Nanobody substitutions against a Pseudomonadota monooxygenase

A lone histidine sits on a strand in this site, among aromatic, aliphatic and polar residues from neighboring strands, helices and loops. The target is a monooxygenase from Pseudomonadota, possibly just one domain of it, and the binder is a nanobody. All structures and binding effects here are predicted, and none has been measured.

Target sequence: MSKKAFYVRHHAKPGKREEVKLIWEKYARAYVEGMKGQIYYVYGFDDTDPDVIIAYQLSDGEATSEDFVKQPWFADYQRETAALLAAPSELRSITPQWIKGDTV

Starting nanobody: QVQLAESGGGLVQPGGSLRLSCSASGGDVDFYGMGWYRQAPGKQRELVASIFMLGSGSTNYADSVKGRFTISRDNVEKRVYLEMNNLKPEDTAVYYCNAPLLFTEYWGQGTQVTVSS

Folding the sequences together gives this model.
Amino acid sequence: MSKKAFYVRHHAKPGKREEVKLIWEKYARAYVEGMKGQIYYVYGFDDTDPDVIIAYQLSDGEATSEDFVKQPWFADYQRETAALLAAPSELRSITPQWIKGDTV
Amino acid sequence: QVQLAESGGGLVQPGGSLRLSCSASGGDVDFYGMGWYRQAPGKQRELVASIFMLGSGSTNYADSVKGRFTISRDNVEKRVYLEMNNLKPEDTAVYYCNAPLLFTEYWGQGTQVTVSS
Repeated sequence: MSKKAFYVRHHAKPGKREEVKLIWEKYARAYVEGMKGQIYYVYGFDDTDPDVIIAYQLSDGEATSEDFVKQPWFADYQRETAALLAAPSELRSITPQWIKGDTV
Repeated sequence: QVQLAESGGGLVQPGGSLRLSCSASGGDVDFYGMGWYRQAPGKQRELVASIFMLGSGSTNYADSVKGRFTISRDNVEKRVYLEMNNLKPEDTAVYYCNAPLLFTEYWGQGTQVTVSS
């Protein structure tokens, strides 16, 4: 089973970054906390750009991205978040070439 | 800026085949899906076929096209294809490429498919 990483970058409207995070906490956080096969997940504020959030994750498979967008709450999450973004969010799929500490 | 470009539409006789292609350019983003919708005159836009660009590449088809249309992808080139076989007059429509991101989606300008005897 090959590992996959995903990178997401949100660009919030000026002054709205915290609200974007609160919406993620409202809809997505519990799902992410319960997600199987996920090795780590980081949801962070960009230290240089006050309007930017970066989320980064590593998992044992590719199913997590498909399952995330298929959740029954996703449409509401999508709508509420989109209203607060200044630009389309970026999503990148990454095939790891080396991971420190990986025993498998 | 992301742009979607469709190609492959045209006029074909019933029973014929067409292959639609859609490519994405102008951005450094990965879409989680790509697909095709169509809109006939006087009707609402309807899903024809979609494919996940991430993971296993799950597909979804409208019942009216199952067994006749096949969607496929090229993740590296961010391209999607629709092979349309055994075309019928009711398949006549403008076909639109669609590419969803997490919080927005992009549409192509559309390509006309006309099935006429």

Numbering is sequential along each chain, with no antibody scheme applied. Substitutions are always in the binder, and each trial is compared with the working design, the best so far. The starting nanobody has no reliable modelled pose.

Trial 1. Problem: What do Y32H in CDR1 and L102I and T104S in CDR3 do together? Solution: The variant is less likely to bind, by the model, and is dropped. Neither version docks convincingly, so contacts cannot explain the difference.

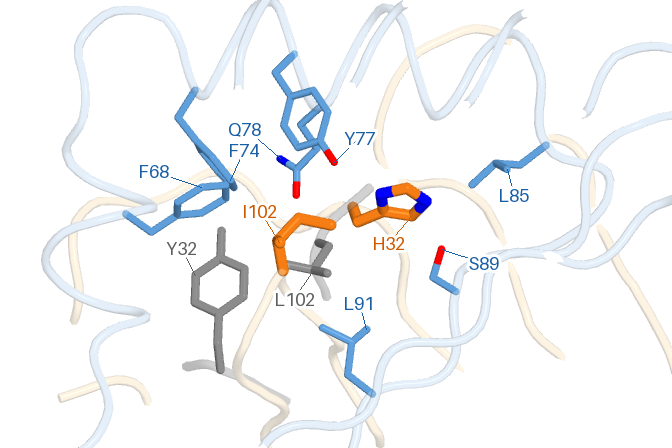
L102I and Y32H near target F74, Y77, Q78 and L91, with old side chains gray, new ones orange and target residues blue. Only one of the repeated predictions is pictured each time, with dashes for its possible hydrogen bonds; the discussion ignores those that don't recur across predictions.

Trial 2. Problem: How does the nanobody fare with D30H in CDR1 and L54K in CDR2? Solution: Predicted binding becomes less likely, and the starting design stays. The pair removes an acid and adds a base, but with both poses uncertain, neither change can be blamed.

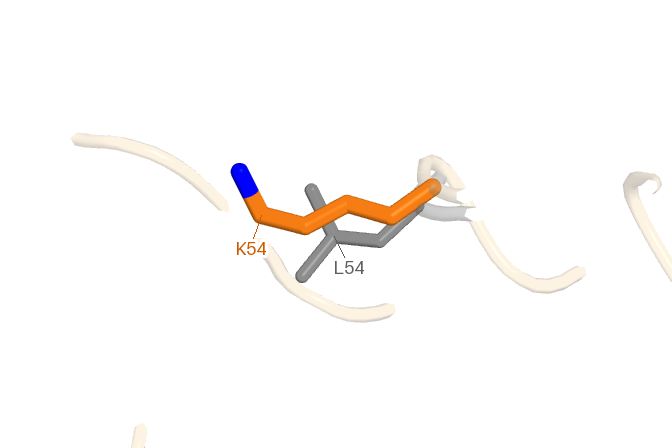
L54K, with the old binder laid onto the new pose and no target residue close enough to draw.

Trial 3. Problem: What follows from removing a CDR1 side chain with D28G? Solution: The model finds binding more likely, and this becomes the working design. A credible pose emerges, with the backbone of binder G28 hydrogen bonding to target R92. Glycine's flexibility may help the loop settle against that strand.

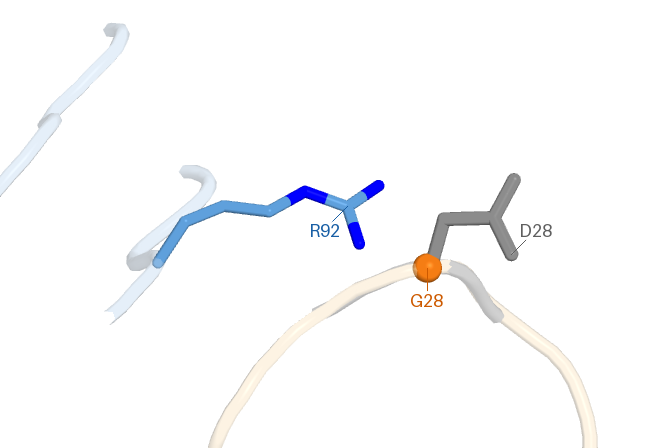
D28G beside target R92.

Trial 4. Problem: What is the effect of enlarging a CDR2 side chain with L54W? Solution: By the model, the variant is less likely to bind, so leucine stays. Binder L54 rests against target F6, whereas the tryptophan version has no dependable pose. The rigid indole may be too bulky for this hydrophobic contact.

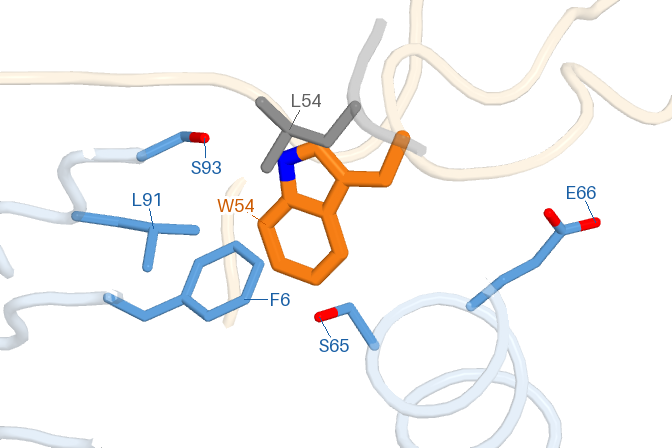
L54W near target F6, S65, E66, L91 and S93.

Trial 5. Problem: Does the extra carbon of V29I in CDR1 matter? Solution: The predicted chance of binding is about the same, and valine is retained. Binder V29 lies against target E90, while isoleucine only grazes target L91. Either branched side chain appears acceptable here.

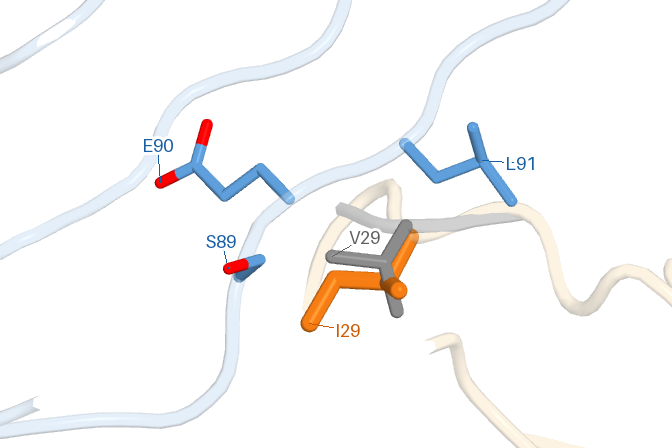
V29I beside target S89, E90 and L91.

Trial 6. Problem: What happens with D30S, F52Y and F103I, one in each CDR? Solution: The model rates binding far less likely, and the set is discarded. In the working design, binder D30 pairs backbones with target L91, leans on R92 and hydrogen bonds to the S93 backbone. Binder F52 covers target E66, V69 and K70, while binder F103 nestles among target H10, Y77, Q78, T81, A82, L85 and S89. The variant has no reliable pose. Isoleucine may fill that pocket poorly, but the trial does not isolate it.

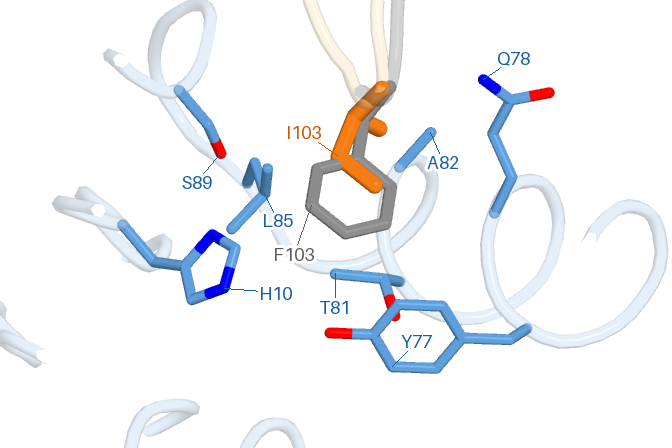
F103I among target H10, Y77, Q78, T81, A82, L85 and S89.

Trial 7. Problem: How do D30T in CDR1, G55S in CDR2 and L102F in CDR3 perform? Solution: This combination is far less likely to bind, by the model, and is rejected. Beforehand, binder D30 holds the target strand, binder G55 has no lasting contact, and binder L102 touches target V8 while its backbone hydrogen bonds to target Q78. Afterwards the pose is uncertain. Crowding by phenylalanine is one possible cause among several.

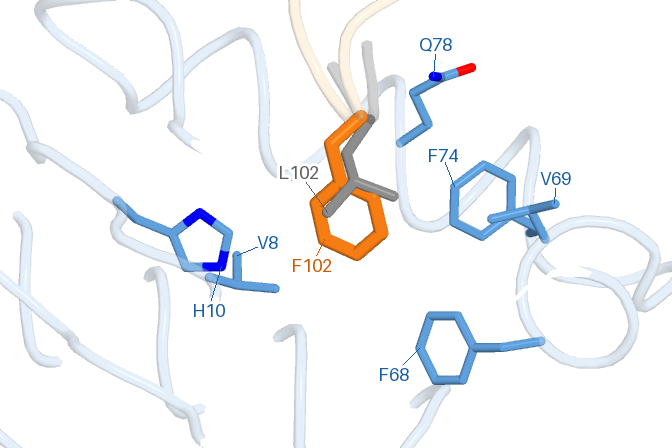
L102F near target V8, H10, V69, F74 and Q78.

Trial 8. Problem: What comes of S58Y in CDR2? Solution: Binding is predicted to be far less likely, so serine remains. Binder S58 hydrogen bonds to target E66, and the variant loses any clear placement. Tyrosine also has a hydroxyl, but its ring probably carries that group too far out to serve the same carboxylate.

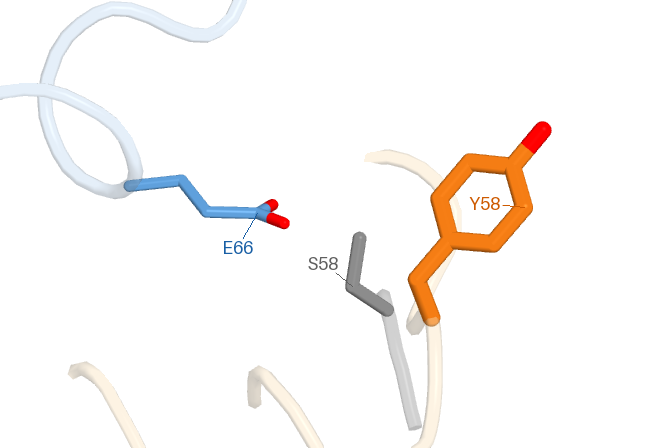
S58Y beside target E66, with the variant laid onto the earlier pose.

Trial 9. Problem: What results from V29R in CDR1, F52W in CDR2 and F103V in CDR3? Solution: The modelled likelihood of binding falls sharply, and none is kept. Binder V29 against target E90, binder F52 on the helix bearing target V69, and binder F103 in its pocket all give way to an uncertain pose. Arginine might be expected to suit the glutamate, but any benefit is hidden by the accompanying changes.

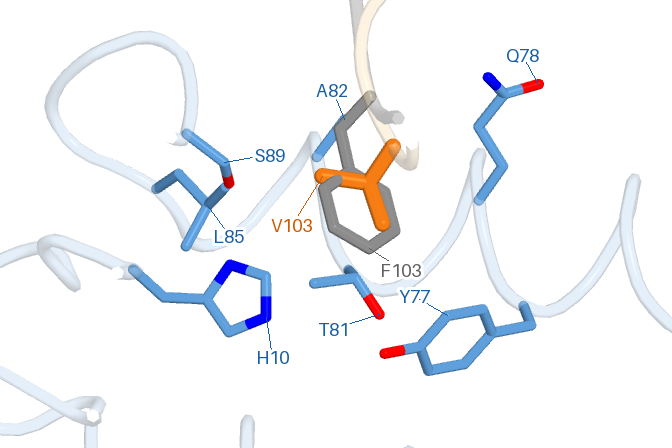
F103V among target H10, Y77, Q78, T81, A82, L85 and S89.

Trial 10. Problem: What does L102Y in CDR3 do alone? Solution: It makes the nanobody less likely to bind, by the model, and leucine stays. Binder L102 meets target V8 and bonds through its backbone to target Q78, while the tyrosine variant does not dock reliably. Together with trial 7, this suggests that an aromatic ring fits this space poorly.

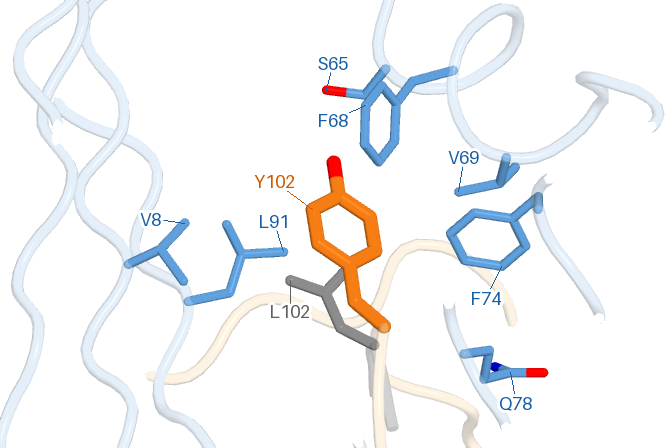
L102Y near target V8, V69, F74, Q78 and L91.

Trial 11. Problem: How does pairing Y32Q in CDR1 with Y106W in CDR3 turn out? Solution: The model judges the pair far less likely to bind, leaving the working design unchanged. Binder Y32 lies on target V69, and binder Y106 only brushes target P88. No trustworthy pose survives. Losing the ring against valine is a plausible cause, though the tryptophan may also contribute.

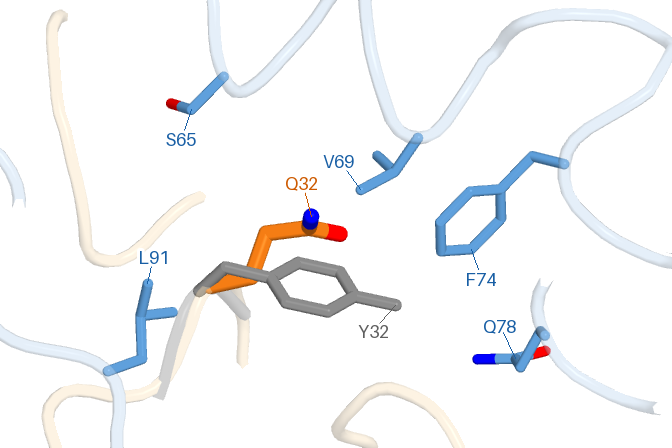
Y32Q near target V69, F74 and L91, with the variant laid onto the earlier pose.

Trial 12. Problem: What do V29I and D30Y in CDR1 do alongside L101G in CDR3? Solution: The variant is more likely to bind, by the model, and all three carry forward. The backbone pairing with target L91 passes from binder D30 to I29, and the new Y30 lies across target P88, S89 and E90. Binder G101 gives up leucine's faint contacts with target P88 and S89, perhaps making room for the tyrosine. Binder L102 shifts from target V8 to L91, and binder G28 loses its bond to target R92. Since V29I alone was neutral, the gain probably needs at least one of the other substitutions.

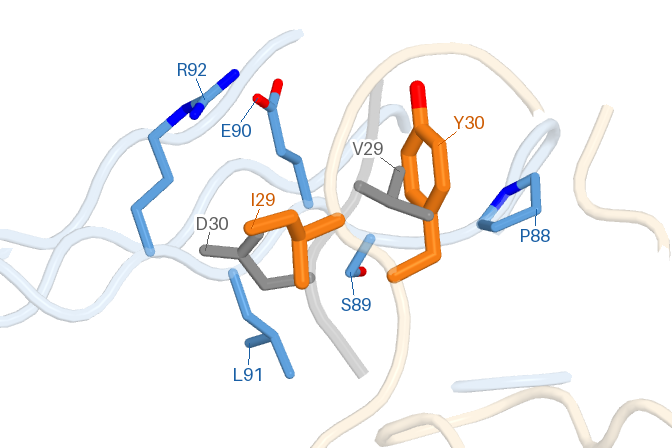
D30Y and V29I along target P88 to R92, with the old binder laid onto the new pose.

Trial 13. Problem: What is the result of G28W in CDR1 with P100K in CDR3? Solution: Binding becomes more likely in the model, and both join the working design. Binder G28 only skims target E90 and R92, and neither W28 nor either residue at binder position 100 contacts the target steadily. Binder S56 even loses a hydrogen bond to target E66. The contacts do not explain this gain.

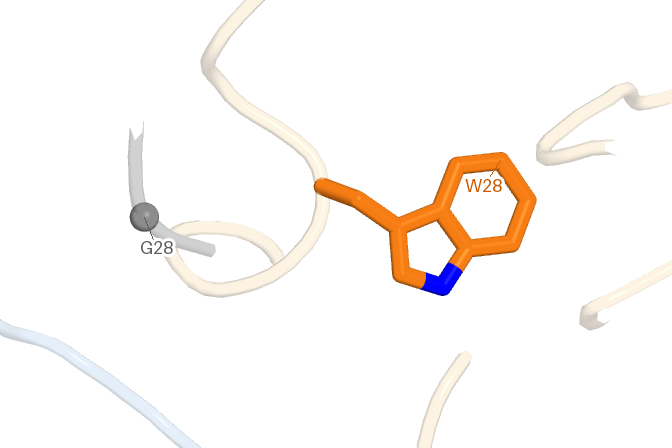
G28W, with the old binder laid onto the new pose and no target residue close enough to draw.

Trial 14. Problem: How does Y30W in CDR1 fare with F52G and S56G in CDR2? Solution: The prediction makes binding far less likely, and the set is abandoned. Binder Y30 had covered target P88 to E90, binder F52 had rested on target S65 and E66, and binder S56 had grazed target E62. The pose is now unresolved. The glycines remove packing surface and may loosen CDR2, so tryptophan cannot be judged separately.

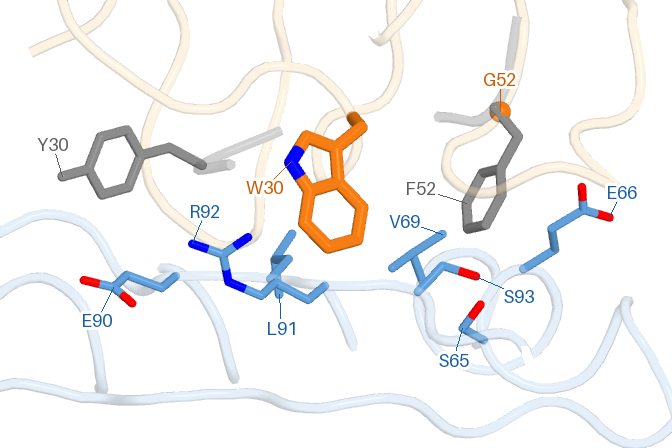
Y30W and F52G near target S65, E66, V69 and E90 to S93, with the variant laid onto the earlier pose.

Trial 15. Problem: What does Y30I in CDR1 do by itself? Solution: By the model, it is far less likely to bind, so tyrosine stays. Binder I30 leaves tyrosine's patch on target P88 to E90, lies along target L91 to S93 and takes over the backbone pairing with L91. Binder I29 loses that pairing and its contact with target E90, and binder L54 leaves target S93. Although binder W28 gains target R92, the loop seems to have slipped into a poorer alignment.

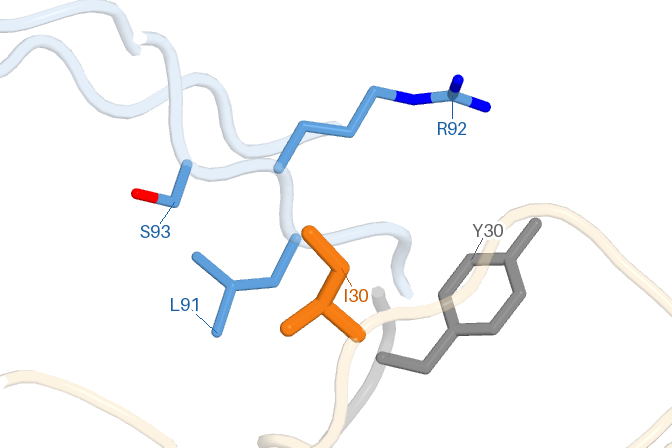
Y30I beside target L91, R92 and S93, with the old binder laid onto the new pose.

Trial 16. Problem: And what about Y30G at the same position? Solution: The model considers it less likely to bind, and it is set aside. Binder G30 makes only glancing contact with target L91. Binder I29 again loses target E90 and L91, and binder L54 loses target S93, while binder L102 regains target V8. The tyrosine ring therefore seems to help position its neighbors as well as cover the target's proline.

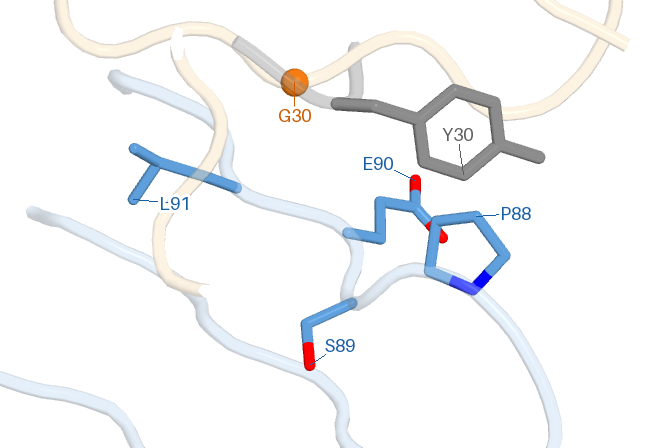
Y30G near target P88, S89, E90 and L91.

Trial 17. Problem: What effect does M53L in CDR2 have? Solution: The nanobody is more likely to bind, by the model, and leucine is adopted. Neither side chain touches the target consistently, so contacts offer no explanation. The less flexible leucine might steady the loop between binder F52 and L54.

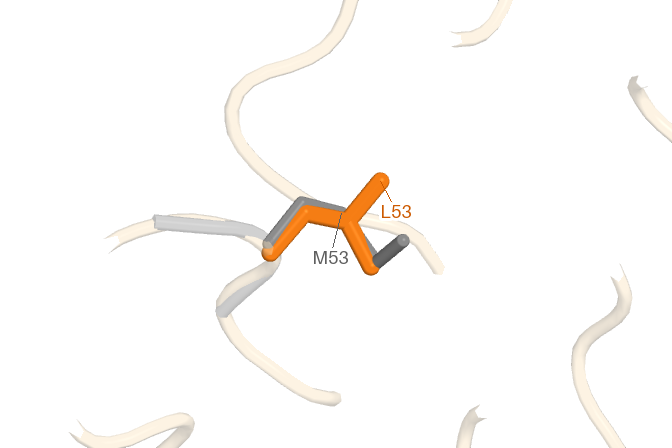
M53L, with no target residue close enough to draw.

Trial 18. Problem: What happens when I29V and Y30S shrink adjacent CDR1 side chains? Solution: Modelled binding is less likely, and the working design stands. Binder V29 keeps the backbone pairing with target L91 but lacks isoleucine's contact with target E90. Binder S30 only brushes target P88 to L91, where tyrosine sat against P88 and E90. Lost packing is the likely cost, with the blame possibly shared.

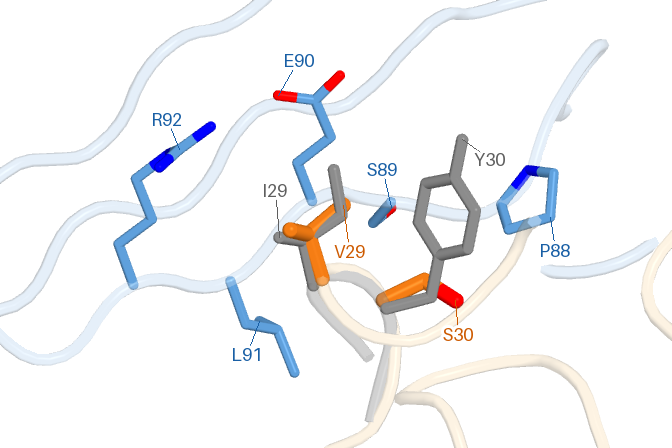
I29V and Y30S along target P88 to R92.

The best design comes from trial 17 and carries D28W, V29I, D30Y, M53L, P100K and L101G. By the model, it is far more likely to bind than the starting nanobody, though its interface is predicted with only moderate confidence.

Final nanobody: QVQLAESGGGLVQPGGSLRLSCSASGGWIYFYGMGWYRQAPGKQRELVASIFLLGSGSTNYADSVKGRFTISRDNVEKRVYLEMNNLKPEDTAVYYCNAKGLFTEYWGQGTQVTVSS

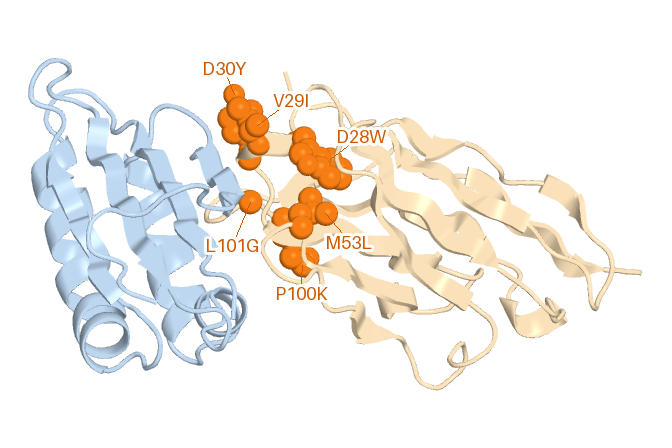
The final complex, with the target pale blue, the binder pale orange and side chains that differ from the start as orange spheres.

The predictions favor a binder that fills the target pocket formed by H10, Y77, Q78, T81, A82, L85 and S89 with a phenylalanine, here binder F103, although that residue was never changed alone. Next to it, they favor leucine at binder 102, against target F74 and L91, with its backbone bonded to target Q78.

Along the target strand, the preferred arrangement pairs the backbone of a branched residue, binder I29, with target L91 and lays binder Y30 over target P88 and E90. Binder L54 covers target L91 and S93, and the backbone of binder G55 bonds to target S93. On the helix, binder Y32 and F52 place aromatic rings against target V69, while a short hydroxyl side chain, binder S58, serves target E66.

The predictions argue against tryptophan at binder 54, tyrosine at 58 or 102, and trading Y30 for isoleucine or glycine. Smaller residues at binder 103 and replacements of Y32 or F52 also fare poorly, but only in combinations. Positions without steady target contact still deserve attention, as the modelled gain from M53L shows.